The target is a DUF3846 domain-containing protein.

Target sequence: MQVIRKDPGKPPRLVEIPNTLKALQQAVGGYIETVSFCEDALVICNEEGLLMGLAPNCSFLGIPFVGTILIVGRSGEEFCSLSHTAQQLLLSQLGAGEQP

Starting nanobody, numbered sequentially along the chain: QVQLVESGGGLVQPGGSLRLSCAASGFNFYIANMTWVRQAPGKGPEWIAVIDNLGPVSRTDSTKGRFTISRDNAKNTLYLQMTSLKPEDTALYYCAKVLLFGYSVEIRYRGPGTQVTVSS

A model of the two together, with the target as the first chain:
């Protein structure tokens, strides 16, 4: 599935990731946690990121995320690729506050 | 240290109502996905309702609309409002922090539970 990956201190980028628990856990470096922000998209982050002392990443929807996050699409209860419109909007929004 | 502490259980007559509370600490409650589960003697666990950071989600509802899940993020508290109670609702009720992945619900942390007994 086509999703946005945002690493701490780096610009957002579009990536292809398998829709499996293992692939998602590997991307965030531990157990995952999901945070819904609209009916068709959510954030995947490390559930234990604060406990592990992961680096601050970005504030999104008023939430200060730490460590690597993924922004993925949702259809019903299934994760899916972000729509093309969502990809463009999120790349712009997450990129605006970050400098290499 | 994650803590989940249920309260509000007790003995109630058939047709009665009860409100369960779950006080949460040690994690970021307002983003967490939460559930109520019941465990009756000699039966497997039964999922009652699921709530995400935006509100209740459509999952299995074995109570046919008699029970309502809700949350108060300012108080770090999860609720279960139970109405039209029946003897078959007698069980240990516990809250849990869960991971939602597809149709799967995985318990990450749970409380010790509060007993609900529905009897004449």
């Amino acid at each position: 599935m086509q999703v946005i990956r945002k690493d701490p201190g780096k610009p957002p980028r579009l990536v292809e990731i398998p829709n499996t628990l293992k692939a998602l856990q590997q991307a965030v470096g531990g157990y995952i946690e999901t945070v819904s922000f609209c009916e068709d998209a959510l954030v995947i982050c490390n559930e234990e990121g604060l406990l592990m002392g992961l680096a601050p990443n970005c504030s999104f929807l008023g939430i200060p995320f730490v460590g690597t996050i993924l922004i993925v699409g949702r259809s019903g209860e299934e994760f899916c690729s972000l729509s093309h419109t969502a990809q463009q909007l999120l790349l712009s929004q997450l990129g605006a506050g970050e400098q290499p | 240290q994650v803590q989940l502490v249920e309260s509000g259980g007790g003995l109630v007559q058939p047709g009665g109502s009860l409100r369960l509370s779950c006080a949460a600490s040690g994690f970021n409650f307002y983003i967490a996905n939460m559930t109520w589960v019941r465990q009756a003697p000699g039966k497997g666990p039964e999922w009652i309702a699921v709530i995400d950071n935006l509100g209740p989600v459509s999952r299995t509802d074995s109570t046919k609309g008699r029970f309502t899940i809700s949350r108060d993020n300012a108080k770090n508290t999860l609720y279960l409002q139970m109405t039209s109670l029946k003897p078959e609702d007698t069980a240990l009720y516990y809250c849990a922090k869960v991971l939602l992945f597809g149709y799967s619900v995985e318990i990450r942390y749970r409380g010790p539970g509060t007993q609900v007994t529905v009897s004449s």

All structures and effects on binding described here were computed with a model, not measured.

The first variant was N28→P + P56→S, in CDR1 and CDR2, where neither original residue made steady contact with the target. Computed binding went up, and this variant became the parent, the design against which later ones were compared. P28 rested against target L50, while S56 stayed out of contact. The added nonpolar contact may have helped, but the substitutions were not tested separately.

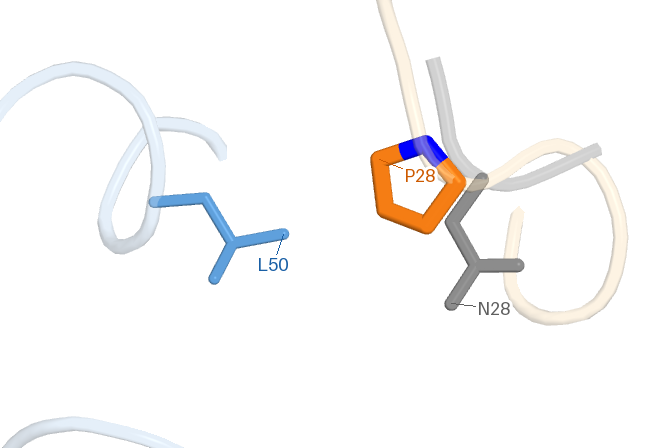
N28→P beside target L50, with the old side chain in gray, the new one in orange and the target in blue. Dashes in these pictures mark polar contacts in a single prediction; the discussion ignores those that don't recur across predictions.

I31→P changed a CDR1 residue that lay against target E33, V35 and I63. The predicted effect was negative. Proline reached only V35, suggesting that its compact ring covered this strand surface less well than isoleucine did.

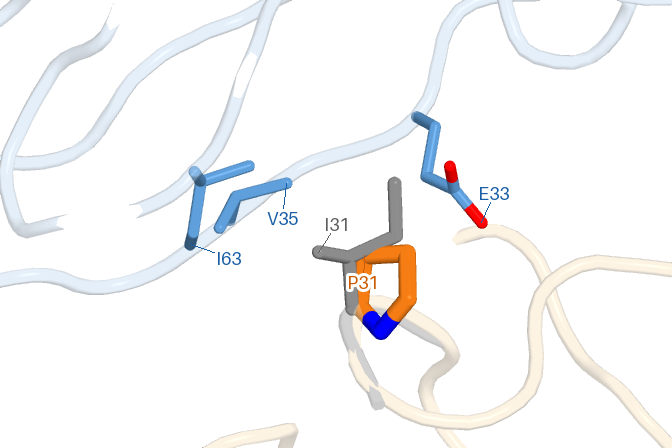
I31→P with target E33, V35 and I63.

I31→K + N33→H replaced the same isoleucine and a nearby asparagine, which hydrogen-bonded to the backbone and side chain of target T34. Computed binding went down sharply, and the model could not place the nanobody reliably. A charge beside nonpolar target V35 and I63 could be costly, although the histidine may also have contributed.

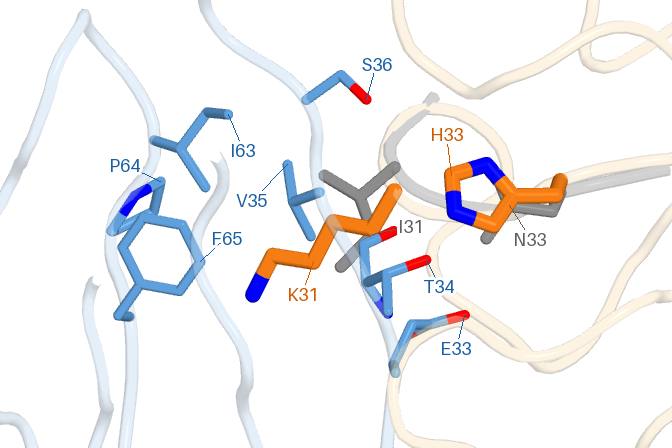
I31→K + N33→H laid onto the parent's pose, near target residues including E33, T34, V35 and I63.

In CDR3, Y103→H exchanged a ring that leaned on target E77 and E78 for a smaller one. The predicted effect was positive, and the substitution was carried forward. H103 formed a hydrogen bond to target E77. That bond may have helped, or this acidic patch may simply have been a poor setting for tyrosine's large aromatic ring.

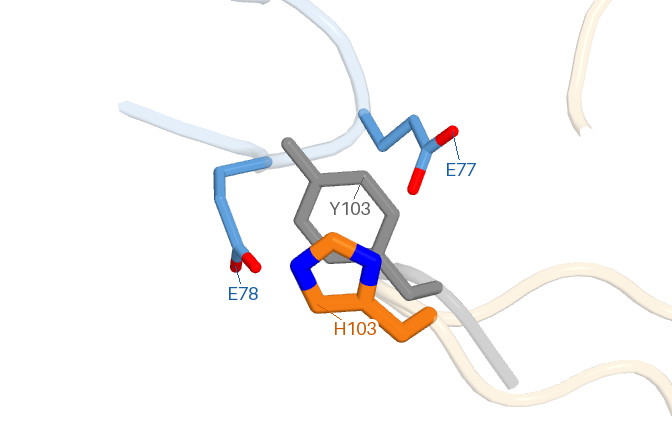
Y103→H beside target E77 and E78.

Y30→G + R59→E removed a CDR1 ring that touched target I63 and reversed the charge of a CDR2 residue salt-bridged to target E77. Computed binding went far down. Neither new residue held a steady contact. Elsewhere, binder G102 gained a backbone hydrogen bond with target E77, but binder L99 lost target Y31 and binder R108 lost target E48. Charge repulsion and a looser CDR1 are both plausible causes.

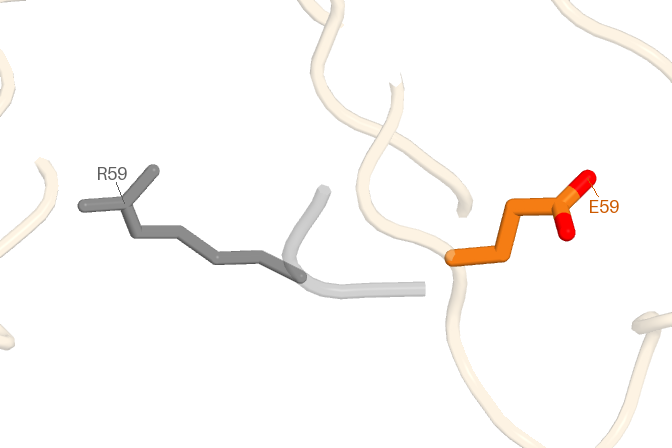
R59→E, with the parent laid onto the variant's pose and no target residue close enough to draw.

G102→Y put a large side chain on a CDR3 glycine that only grazed target E77 and E78. The predicted effect was strongly negative. The tyrosine hydrogen-bonded to target N19 and lay against N19, E78 and F79, while binder Y109 lost its hydrogen bond to target E48. These contacts do not readily explain so large a drop; the loop may need glycine's small size or backbone freedom.

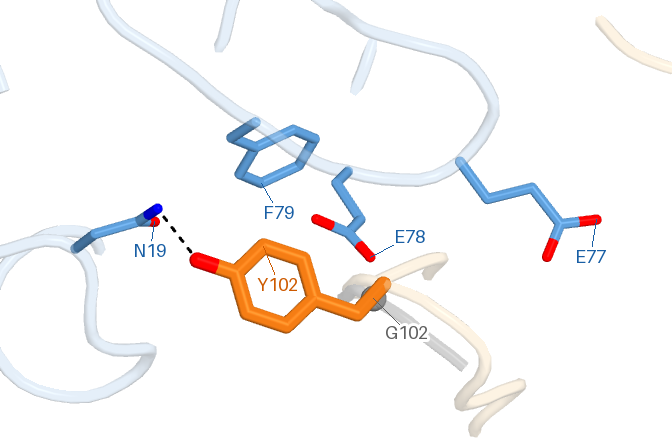
G102→Y among target N19, E77, E78 and F79.

N53→Y + R59→N altered CDR2. N53 had sat against target V35 and S36 and hydrogen-bonded to the S36 backbone, while R59 had paired with target E77. Computed binding went down steeply, and no reliable arrangement of the complex emerged. Tyrosine may have crowded the strand, and neutral asparagine could not supply a salt bridge, but their shares of the loss are unknown.

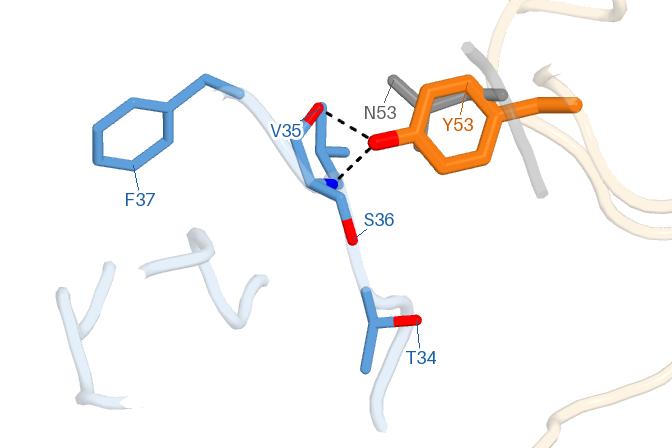
N53→Y beside target T34, V35, S36 and F37.

R108→G removed a CDR3 side chain that lay along target Y31 and E47 and formed salt bridges with E47 and E48. This had a large negative predicted effect, and the model no longer settled on a trustworthy binding position. Arginine's reach and positive charge probably anchored the nanobody at this acidic loop.

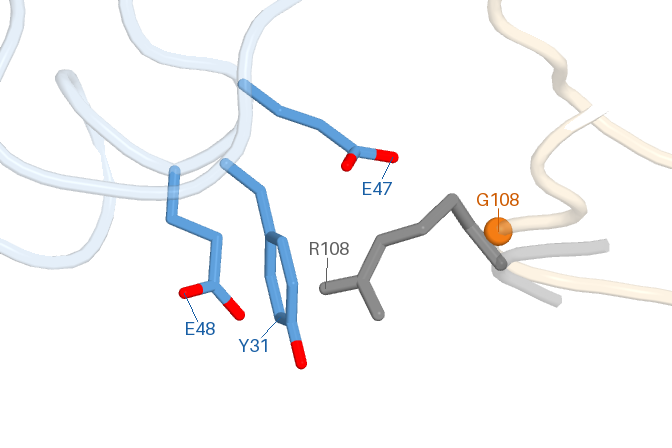
R108→G with target Y31, E47 and E48.

N33→Y changed only the asparagine that hydrogen-bonded to target T34. Computed binding stayed about level, and the parent was kept. The ring rested on target T34, and the new residue hydrogen-bonded to target S36 and R74. Meanwhile, binder L99 lost target Y31, and binder R108 and Y109 lost their bonds to target E48. Position 33 apparently had room for quite different chemistry.

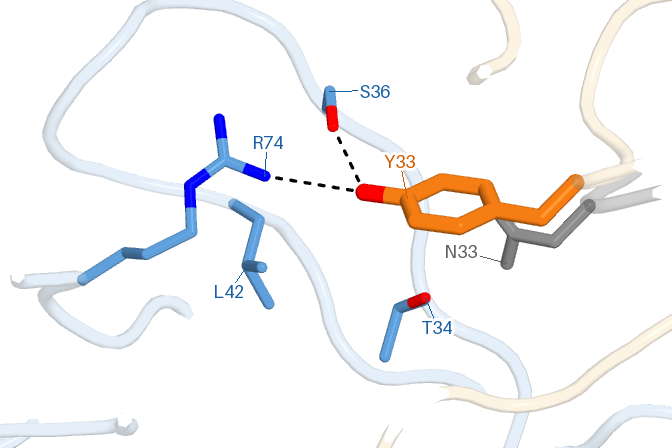
N33→Y with target T34, S36, L42 and R74.

L99→Q introduced an amide where a CDR3 leucine touched target Y31 and I32. Computed binding went up, making this variant the new parent. Glutamine preserved those contacts and added hydrogen bonds to target Q25 and the backbone of I32. It likely satisfied polar groups that leucine could not, while still covering the surface.

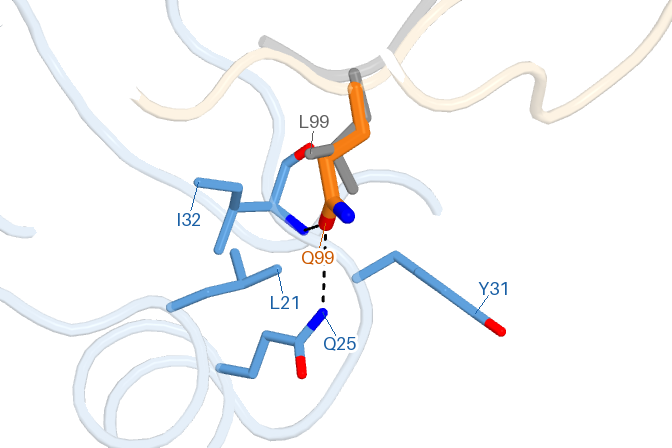
L99→Q among target L21, Q25, Y31 and I32.

H103→K replaced the histidine that hydrogen-bonded to target E77. The predicted effect was roughly neutral, so histidine stayed. Lysine only brushed target E77 and E78. Since the hydrogen bond disappeared at little cost, the earlier gain here may have owed more to removing tyrosine.

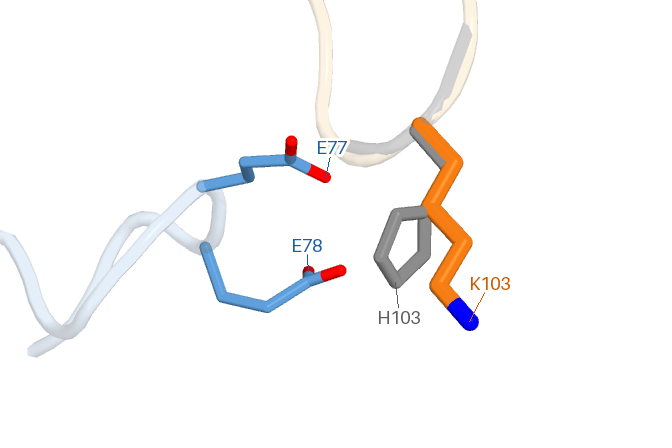
H103→K beside target E77 and E78.

H103→R + R108→Q changed that histidine together with the arginine bridging to target E47 and E48. Computed binding went down by a wide margin. R103 made only glancing contact with target E77 and E78, and Q108 retained target Y31 but no salt bridges. Given the tolerance for lysine at 103 and the cost of glycine at 108, the lost charge at 108 was the likelier cause.

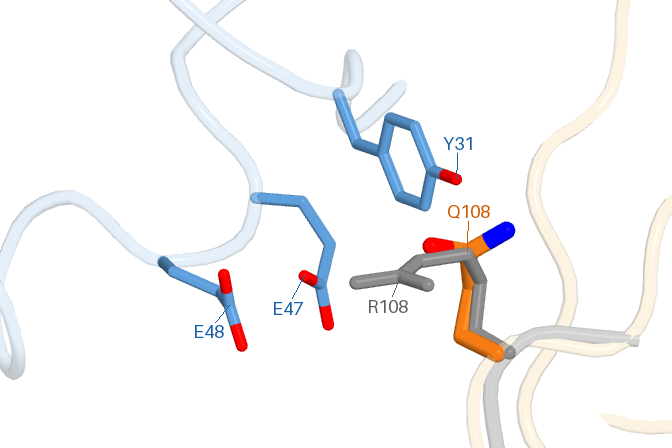
R108→Q with target Y31, E47 and E48.

N33→T put a shorter, branched side chain in place of the asparagine bonded to target T34. Computed binding hardly moved, and the parent remained. Threonine scarcely reached target E33 and T34, and binder K97 no longer lay against target E47, though their salt bridge survived. The hydrogen bonds from N33 therefore seemed dispensable, which casts more suspicion on lysine in the earlier I31→K + N33→H variant.

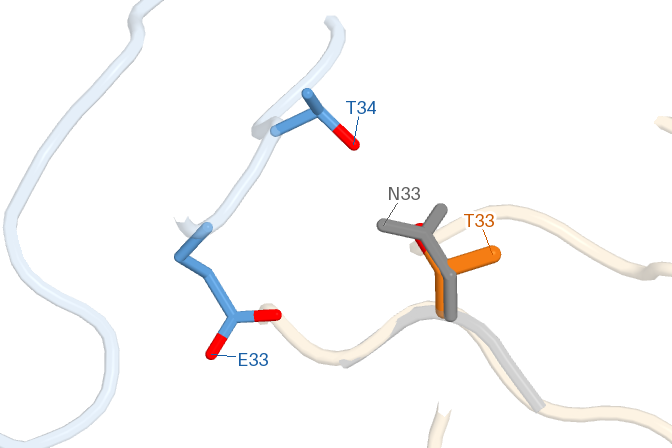
N33→T beside target E33 and T34.

F101→R replaced a CDR3 ring nestled among target N19, T20, L21, L24 and F79. The predicted effect was negative and large. Arginine hydrogen-bonded to the side chain and backbone of target N19 and still touched T20, L21 and F79, but not L24. Binder G102 also gained a backbone hydrogen bond with target E77. The new bonds presumably could not repay the cost of trading an aromatic ring for a charge in a largely hydrophobic pocket.

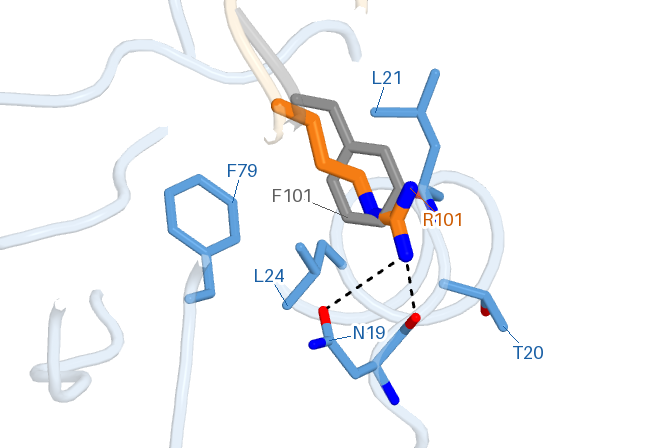
F101→R among target N19, T20, L21, L24 and F79.

N33→S + R108→Q shortened the residue bonded to target T34 and neutralized the one paired with target E47 and E48. Computed binding went down heavily. Serine just skimmed target E33 and T34, while glutamine lay against target Y31 and E47 without salt bridges. Because position 33 had tolerated tyrosine and threonine, the result again suggested that contact at 108 was insufficient without charge.

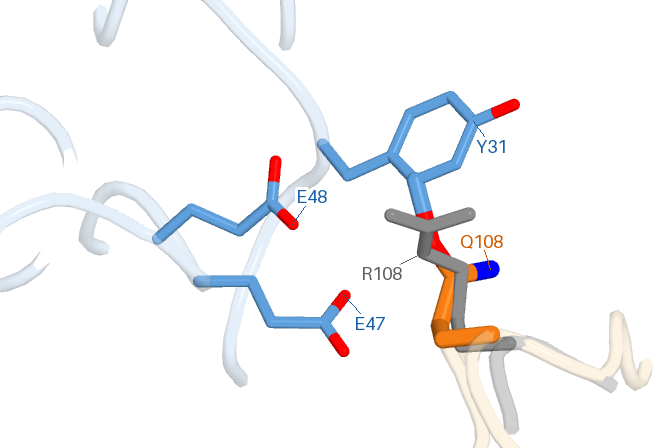
R108→Q near target Y31, E47 and E48.

L100→I + H103→R changed a CDR3 leucine in faint contact with target I32, T34 and F79, along with the histidine bonded to target E77. The predicted effect was negligible, and neither substitution was kept. I100 remained as peripheral as the leucine, and R103 lightly touched target E77 and E78. The apparent tolerance for R103 further implicated Q108 in the drop seen with H103→R + R108→Q.

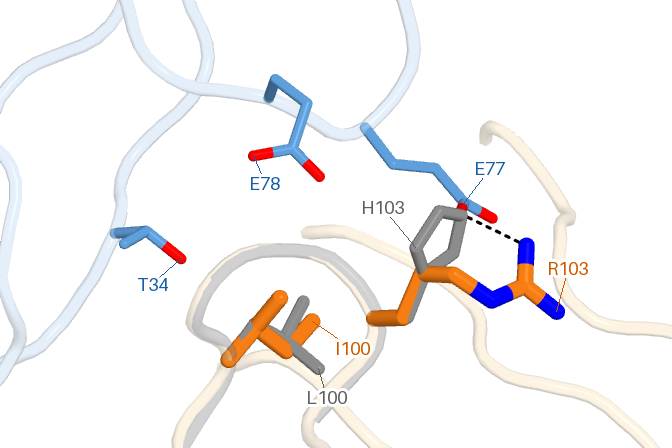
L100→I + H103→R with target T34, E77 and E78.

The best design overall carried N28→P + P56→S + L99→Q + Y103→H. Its computed binding was far above that of the starting nanobody, and its interface was predicted with confidence.

Final sequence: QVQLVESGGGLVQPGGSLRLSCAASGFPFYIANMTWVRQAPGKGPEWIAVIDNLGSVSRTDSTKGRFTISRDNAKNTLYLQMTSLKPEDTALYYCAKVQLFGHSVEIRYRGPGTQVTVSS

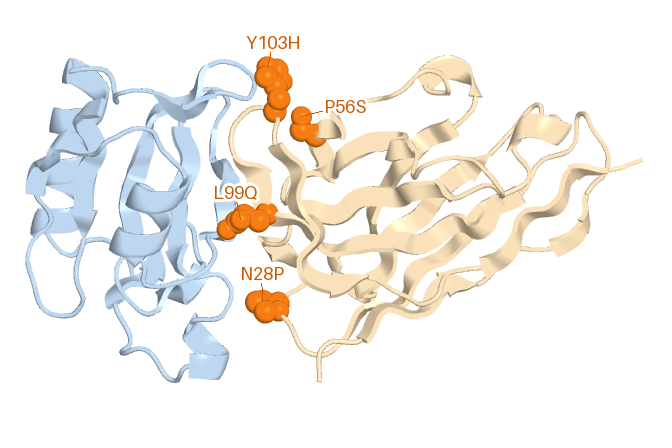
The whole final complex, with the target in pale blue, the binder in pale orange and side chains that differ from the start as orange spheres.

Against this target, the predictions favored a CDR3 matched to distinct surfaces. Binder F101 supplied an aromatic ring for the pocket around target L21, L24 and F79, and binder R108 a long, positive side chain for target E47 and E48. Binder Q99 offered an amide to target Q25 and the I32 backbone. Glycine was preferred to tyrosine at binder position 102, as was histidine at 103, where lysine did about as well.

In CDR1, the predictions favored nonpolar I31 against target V35 and I63, while position 33 was more permissive. P28 and S56 were favorable as a pair, although the contact with target L50 was not evident in the final interface. In CDR2, N53 at the target S36 backbone and R59 opposite target E77 appeared worth keeping, but both were changed only in combinations. Binder D52, L54, K97 and Y109 also made contacts and went untested.

The changes to avoid, according to the predictions, were putting a charge in the pocket at binder position 101, removing the charge at 108, adding bulk at 102 and placing proline at 31. Extra hydrogen bonds alone did not ensure better computed binding; the side chain's size and polarity also had to suit its surroundings.